The target is a DUF3297 family protein from Brevundimonas.

Target sequence: MSDTLPDRLSVDPSSPFHDGELLARGIGIRFKGEEKTNVEEYCISEGWVRLALGNRVDRKGKPLTVKLQGPVEAFIKAD

Starting nanobody, numbered sequentially: EVQLVESGGGVVQPGGSLRLSCVASRISVSIRYMAWYRQTPGNQRDWLATIDSGGNTYYADSVKGRFTVSRDNAKNTVYLQMNSLRPEDTALYYCRDLYFSYWGQGTLVTVSS

Predicted complex (target, then binder):
Amino acid sequence: MSDTLPDRLSVDPSSPFHDGELLARGIGIRFKGEEKTNVEEYCISEGWVRLALGNRVDRKGKPLTVKLQGPVEAFIKAD
Amino acid sequence: EVQLVESGGGVVQPGGSLRLSCVASRISVSIRYMAWYRQTPGNQRDWLATIDSGGNTYYADSVKGRFTVSRDNAKNTVYLQMNSLRPEDTALYYCRDLYFSYWGQGTLVTVSS
Repeated sequence: MSDTLPDRLSVDPSSPFHDGELLARGIGIRFKGEEKTNVEEYCISEGWVRLALGNRVDRKGKPLTVKLQGPVEAFIKAD
Repeated sequence: EVQLVESGGGVVQPGGSLRLSCVASRISVSIRYMAWYRQTPGNQRDWLATIDSGGNTYYADSVKGRFTVSRDNAKNTVYLQMNSLRPEDTALYYCRDLYFSYWGQGTLVTVSS
């Protein structure tokens, strides 16, 4: 049985793509070959990430992100 | 390197309360999704609560109404206020940075009569 990471995953518990138990395993994201530590959501098949914009929020108080297009790799971090 | 240090665990009777703290270094909790998890022996870690960078809070059904996550950005600290504790809340409690990278060491909570 292969243990594959999902095509899409979000840290946002209000998202249908949130998986708290999977996130506990320590998920690494590489975008355009560079590891990113501010990824709120990724999608491999569509080729994008949503990156956090610090503590900036929209008018509803939800954290702002920017969506960037490019190759995405997801992996389980050691430990 | 980033460190998360949990504290505030201990032994309490059913119905009691505890406040857990998670002090972060080399990251700012104000710009992160931060979460609390717990783990019992032989089981995977269960998600309990999340606070996002905007201050919005989210809870698993098992703790909703009993646990409250909060933070103090000036102290770079995230808290978990646990009320109405039950024996099944006995576990090792962890703080976590949800940008896919960082784990704390854990603090033990024991709820027994």

All structures and binding effects described here are computed; none has been measured.

## Variant 1

What do Y33F and F100E do to the starting design, our first reference? Binder Tyr33, in CDR1, packs against target Val11, Asp12, Pro13, Glu40 and Pro63, while Phe100, in CDR3, grazes target Lys77.

Prediction: The pair is tolerated, with little change, and the reference stays. Phe33 keeps all five contacts, suggesting that the ring matters more than the hydroxyl. Glu100 remains peripheral.

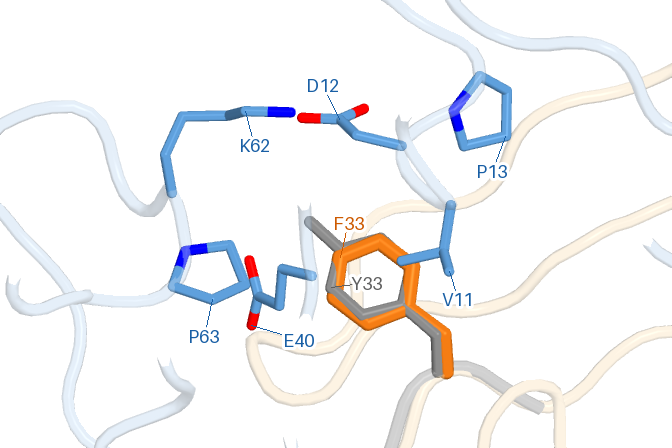
Y33F beside target Val11, Asp12, Pro13, Glu40 and Pro63, with the old side chain gray, the new one orange and target residues blue. Here and below, any dashes link polar atoms that lie close in one sampled model; a bond that most other predictions lack is treated as absent in the text.

## Variant 2

How do I31P and Y33R fare? Binder Ile31, also in CDR1, rests on target Gly54 and Asn55, and Tyr33 covers the patch around target Pro13.

Prediction: The calculation disfavors them. Arg33 forms salt bridges with target Asp12 and Glu40 but leaves both prolines, and Pro31 loses Asn55. Charge pairing apparently cannot repay the lost packing.

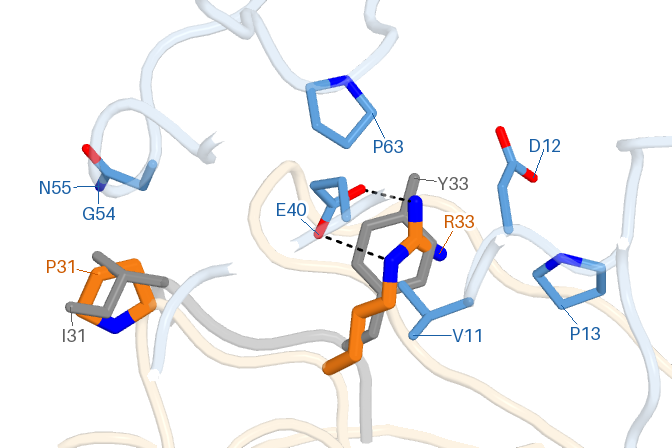
Y33R and I31P with target Asp12, Pro13, Glu40, Gly54 and Asn55.

## Variant 3

What follows from R96F and Y99H in CDR3? Binder Arg96 touches target Ala24 and hydrogen-bonds to the Leu23 backbone. Tyr99 lies along target Thr37 to Glu40, hydrogen-bonding to Glu40.

Prediction: Affinity is predicted to increase, and this variant becomes the reference. Phe96 packs on Ala24, while His99 trades the Glu40 contact for a bond to the Val39 backbone. A nonpolar ring may suit the helix at Ala24, though either mutation could be responsible.

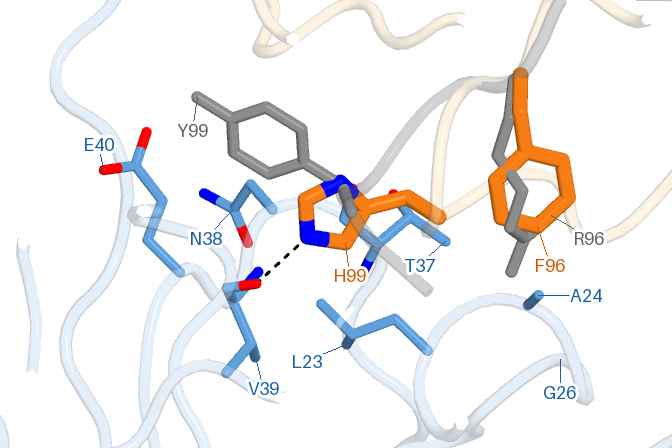
Y99H and R96F with target Leu23, Ala24 and Thr37 to Glu40.

## Variant 4

What happens with Y33Q and S101A? Binder Tyr33 spans target Val11 to Pro13, and Ser101, in CDR3, touches target Gly26.

Prediction: The effect is strongly negative, and no reliable binding arrangement emerges. Flexible, polar glutamine may be a poor substitute for a flat ring.

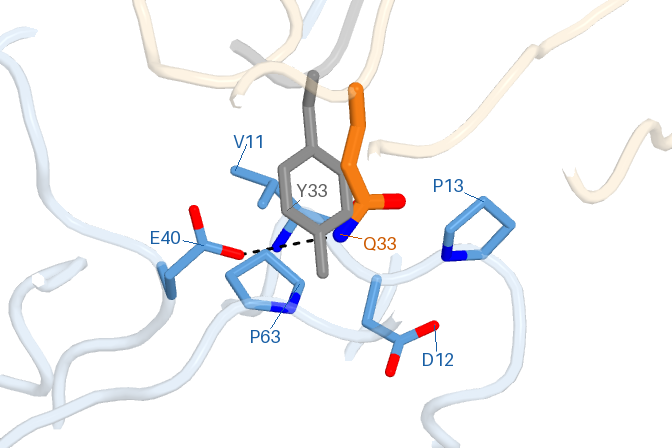
Y33Q with target Val11, Asp12, Pro13, Glu40 and Pro63.

## Variant 5

How does CDR3 respond to L98K and S101E? Binder Leu98 now packs against target Val11 and Leu23, and Ser101 against Gly26.

Prediction: This variant badly underperforms in silico and cannot be placed with confidence. Putting a charge against two nonpolar side chains is a plausible cost.

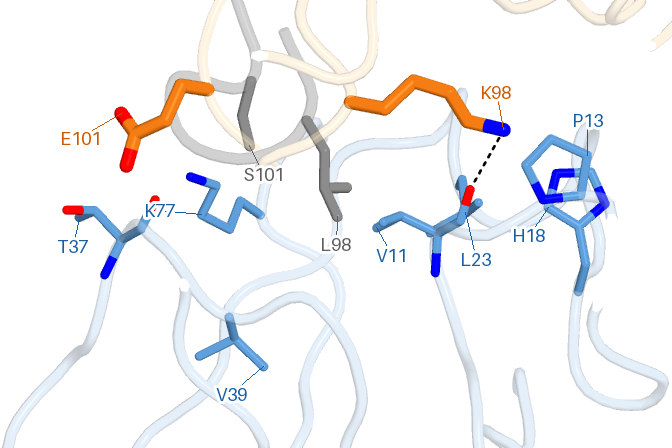
L98K and S101E near target Val11, Leu23 and Lys77.

## Variant 6

What about F96R with L98I? Binder Phe96 sits on target Ala24, and Leu98 on Val11 and Leu23.

Prediction: Computed affinity decreases sharply. Yet Arg96 still touches Ala24 and bonds to its backbone, and Ile98 keeps both partners. The contacts do not explain the drop, although it fits a preference for phenylalanine at 96.

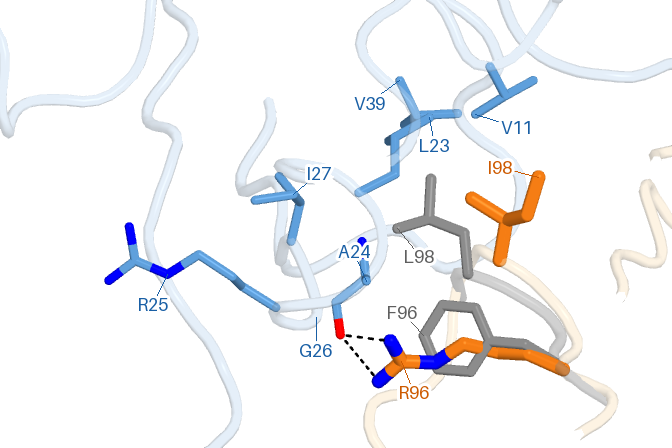
F96R and L98I with target Val11, Leu23 and Ala24.

## Variant 7

Where do Y33S and G54D lead? Binder Tyr33 covers the Pro13 patch of the target, while binder Gly54, in CDR2, only brushes target Val57, Gly61 and Pro63.

Prediction: They are expected to be severely damaging, leaving the complex uncertain. Serine probably leaves the patch uncovered, and aspartate may crowd the neighboring loop.

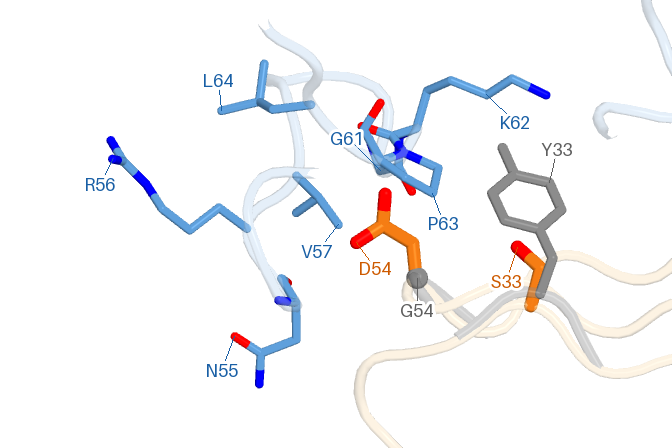
The Y33S and G54D variant laid onto the reference's pose, near target Val57, Gly61 and Pro63.

## Variant 8

What do Y33I and L98P bring? Binder Tyr33 reaches five target residues, including Val11, which Leu98 also touches along with Leu23.

Prediction: The calculation strongly disfavors the pair. Pro98 keeps its partners and adds a backbone bond to target Ile27, but Ile33 retains only Val11, and framework Trp47 loses target His18 and Gly20. Being hydrophobic seems insufficient at 33.

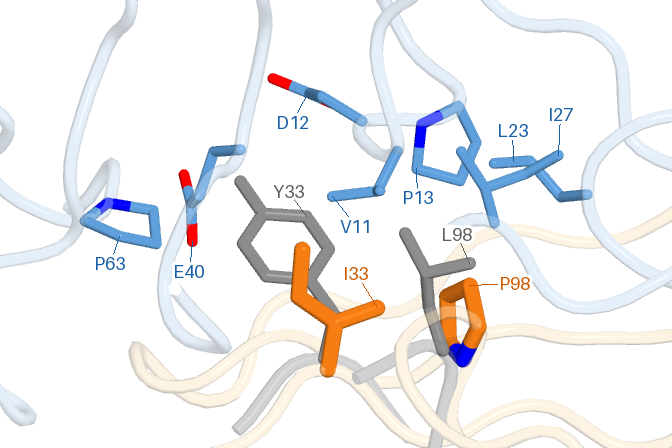
Y33I and L98P with target Val11, Pro13, Leu23 and Ile27.

## Variant 9

How do I31Y and H99F compare with the reference? Binder Ile31 touches target Gly54 and Asn55. His99 packs along target Thr37 to Val39 and bonds to the Val39 backbone.

Prediction: The variant underperforms in silico. Tyr31 keeps both neighbors, while Phe99 gives up Val39 for Glu40. Binder Tyr33 gains a hydrogen bond to Glu40 but loses Pro63. These mixed changes single out neither mutation.

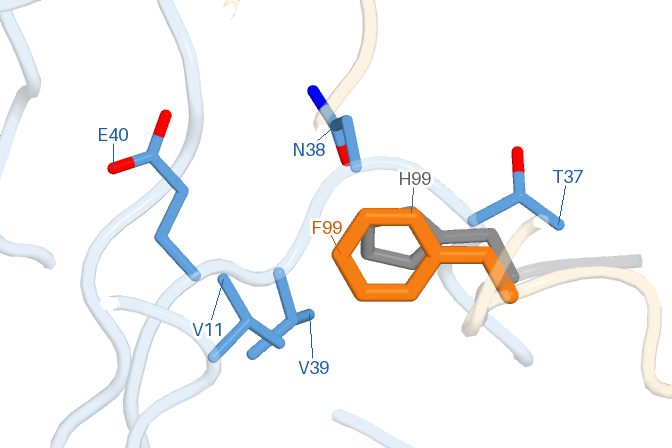
H99F with target Thr37, Asn38, Val39 and Glu40.

## Variant 10

What comes of Y33N and H99Q? Binder Tyr33 lies over target Val11 to Pro13, and His99 along Thr37 to Val39.

Prediction: The effect is heavily negative, with no dependable model of the complex. Exchanging both rings for amides probably removes too much packing surface.

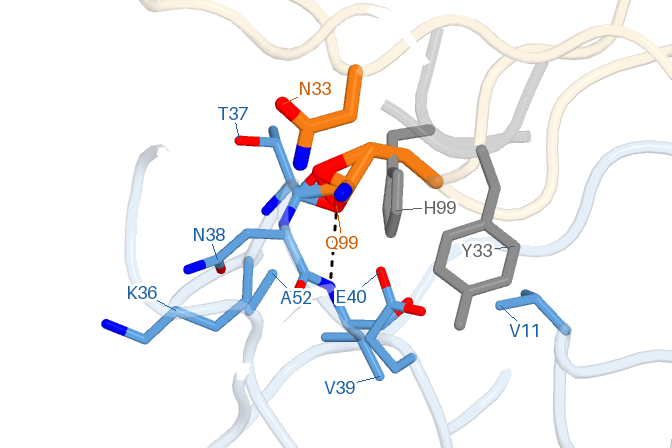
H99Q and Y33N near target Val11 and Thr37 to Glu40.

## Variant 11

What is the effect of D52W and L98F? Binder Asp52, in CDR2, contacts target Pro63, and Leu98 meets Val11 and Leu23.

Prediction: Modelled affinity decreases steeply, and the nanobody's placement is unresolved. Either larger side chain may overfill its site.

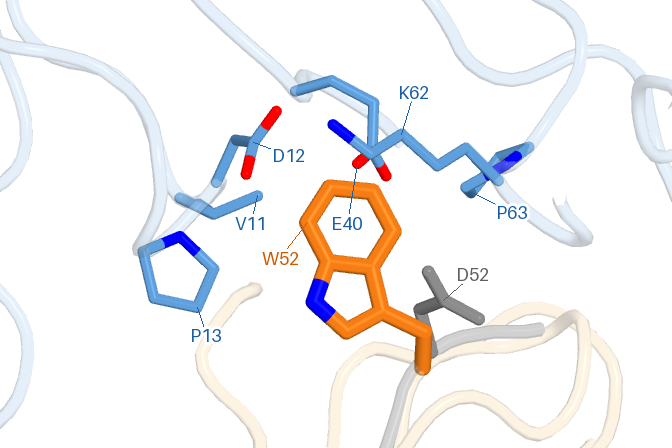
D52W near target Asp12, Lys62 and Pro63.

## Variant 12

How do T50Y and L98S perform? Binder Thr50, in CDR2, packs against target Pro13, and Leu98 against Val11 and Leu23.

Prediction: They are predicted to be highly damaging, yielding no trustworthy complex. Tyrosine may crowd Pro13, while serine offers little nonpolar surface.

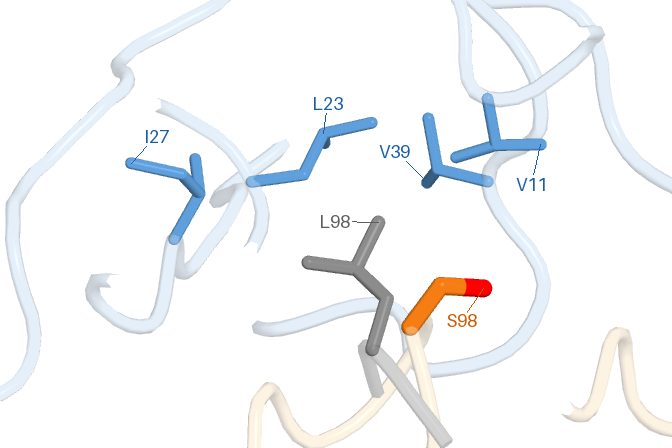
L98S with target Val11, Leu23, Ile27 and Val39.

## Variant 13

What changes with I31L and L98V? Binder Ile31 rests on target Gly54 and Asn55, and Leu98 on Val11 and Leu23.

Prediction: The calculation disfavors this pair. Both replacements keep their partners and Phe96 gains target Leu23, but binder His99 loses its packing against Thr37 and Val39. The shorter valine may shift CDR3.

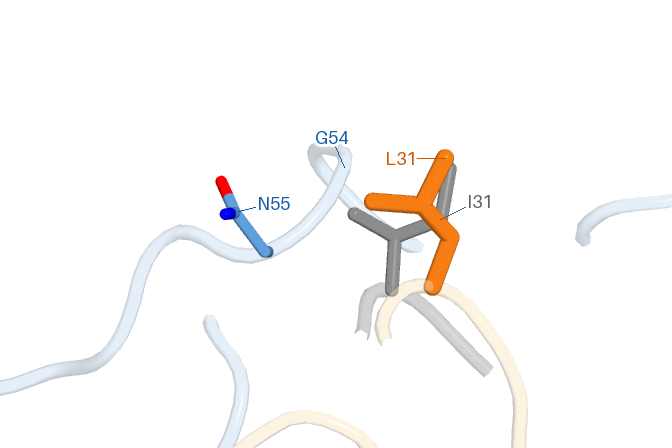
I31L with target Gly54 and Asn55.

## Variant 14

What results from Y33H and Y58K? Binder Tyr33 and CDR2 residue Tyr58 both contact target Pro13, and Tyr58 also hydrogen-bonds to Lys62.

Prediction: The variant greatly underperforms in silico, and its binding geometry is unclear. Histidine is smaller and more polar than tyrosine, and Lys58 could repel target Lys62.

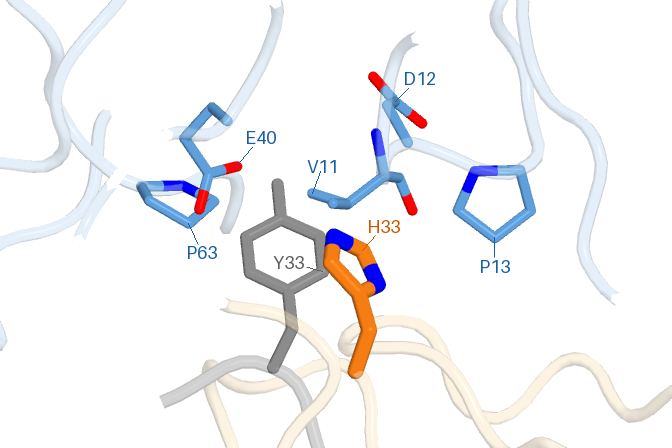
Y33H with target Val11, Asp12, Pro13, Glu40 and Pro63.

## Variant 15

How does CDR2 take N56Q and Y58V? Binder Asn56 hydrogen-bonds to the backbone of target Gly61, while Tyr58 engages Pro13 and Lys62.

Prediction: The effect is very negative, with no convincing arrangement found. Valine cannot supply the bond to Lys62, and the longer glutamine may misalign with Gly61.

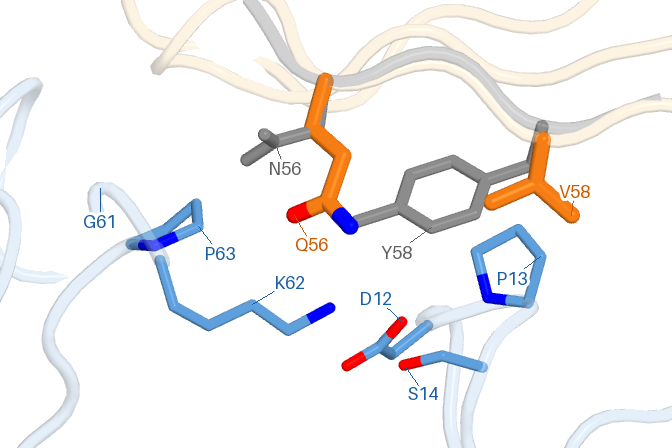
Y58V and N56Q laid onto the reference's pose, near target Pro13, Gly61 and Lys62.

## Variant 16

What do I31D and H99F do together? Binder Ile31 contacts target Gly54 and Asn55, while His99 follows Thr37 to Val39, bonding to the Val39 backbone.

Prediction: The pair is predicted to be advantageous and becomes the reference. Asp31 keeps both neighbors, and Phe99 packs against target Thr37, Asn38, Glu40 and Ala52. Binder Tyr33 bonds to Glu40, Tyr58 gains Ser14 and Phe96 gains Leu23, although Arg32 loses its bond to the Thr37 backbone.

Variant 9 differs only at position 31, so aspartate is favored over tyrosine there. A small polar residue may better suit this target loop.

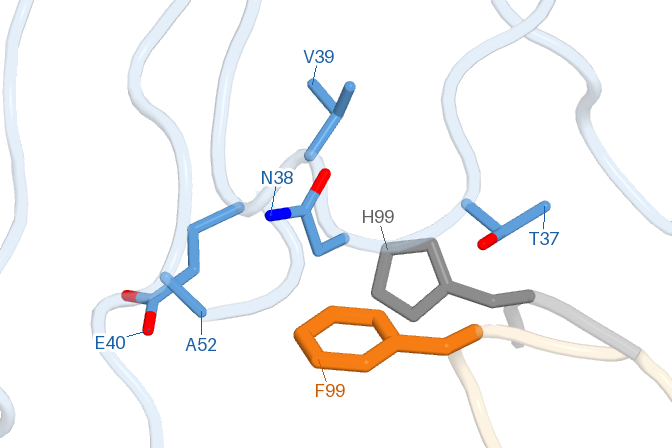
H99F with target Thr37, Asn38, Val39, Glu40 and Ala52.

## Variant 17

What follows from D31N and D52Q? Binder Asp31 touches target Gly54 and Asn55, and Asp52 touches Pro63.

Prediction: Computed affinity decreases greatly. Asn31 keeps only Asn55, and Gln52 leaves Pro63. Binder Asn56 and Tyr58 lose their bonds to target Gly61 and Lys62, suggesting that CDR2 has slipped.

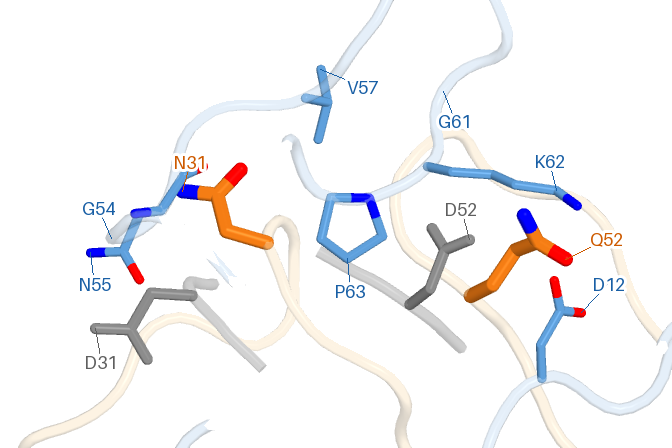
D31N and D52Q with target Gly54, Asn55, Gly61, Lys62 and Pro63.

## Variant 18

How do D31Y and F100N fare? Binder Asp31 lies against target Gly54 and Asn55, and Phe100 now packs on Thr37.

Prediction: The effect is negative. Tyr31 loses Gly54, and Asn100 merely skims Thr37 and Lys77. This agrees with the earlier preference for aspartate, though losing the ring at 100 may contribute.

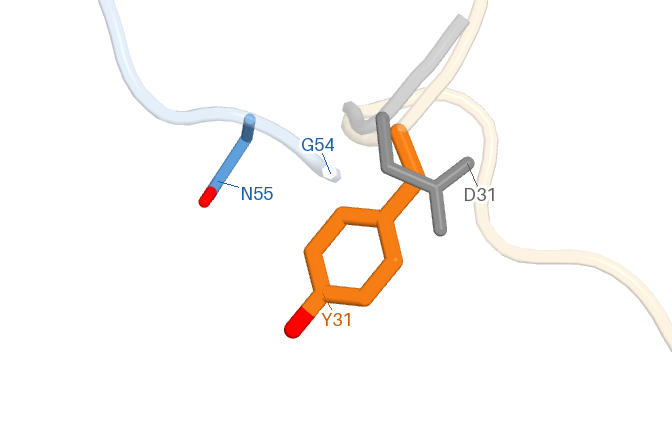
D31Y with target Gly54 and Asn55.

## Variant 19

What happens with Y33M and F99T? Binder Tyr33 covers the target's Pro13 patch and bonds to Glu40, while Phe99 contacts Thr37, Asn38, Glu40 and Ala52.

Prediction: The calculation heavily disfavors the pair. Met33 retains only Val11 and Thr99 only Asn38, so lost packing is the likely cause.

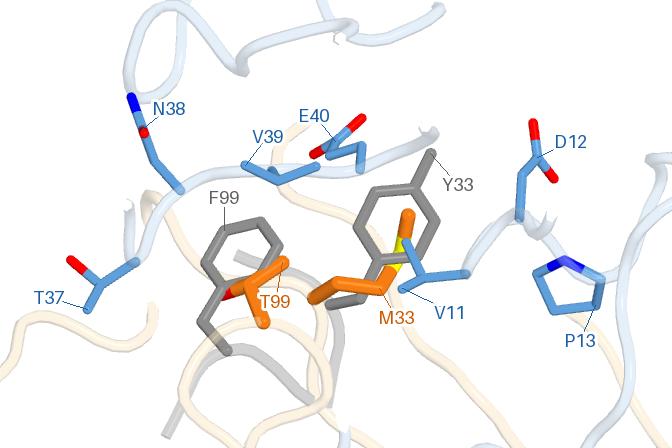
Y33M and F99T with target Val11 to Pro13 and Thr37 to Glu40.

## What the predictions favor

Variant 16 is the best overall and far outperforms the start in silico, with a confidently modelled interface. It carries I31D, R96F and Y99F.

Its sequence is: EVQLVESGGGVVQPGGSLRLSCVASRISVSDRYMAWYRQTPGNQRDWLATIDSGGNTYYADSVKGRFTVSRDNAKNTVYLQMNSLRPEDTALYYCFDLFFSYWGQGTLVTVSS

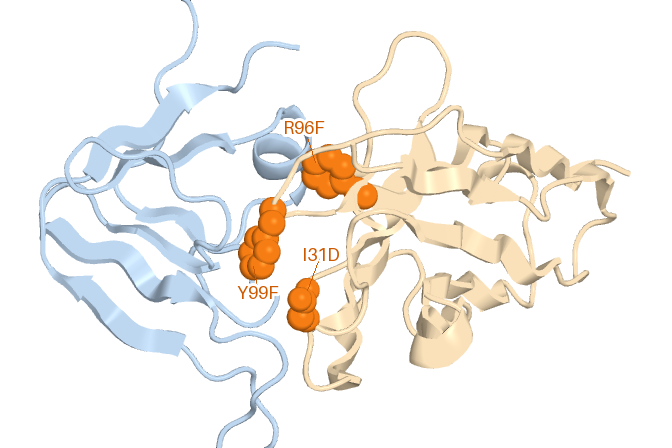
The final complex, with the target pale blue, the binder pale orange and side chains that differ from the start as orange spheres.

Because mutations came in pairs, most single-position preferences are inferences. The predictions favor tyrosine or phenylalanine at binder position 33, covering target Val11 to Pro13, Glu40 and Pro63. Every variant with another residue there fares worse. In CDR3, they favor Phe96 and Leu98 against the target's Leu23 helix, and a ring at 99 beside Thr37 to Glu40. Phe99 works best in company with Asp31.

In CDR2, they favor keeping compact Thr50 and Asp52, with Asn56 and Tyr58 hydrogen-bonding to target Gly61 and Lys62. Framework Tyr37, Trp47 and Trp103, never mutated here, contact target Gly20 to Ala24 and complete the interface.

The calculations argue against tyrosine at 31, added bulk at 50 or 52, replacing Leu98, and trading the rings at 33, 58 or 99 for smaller or flexible side chains.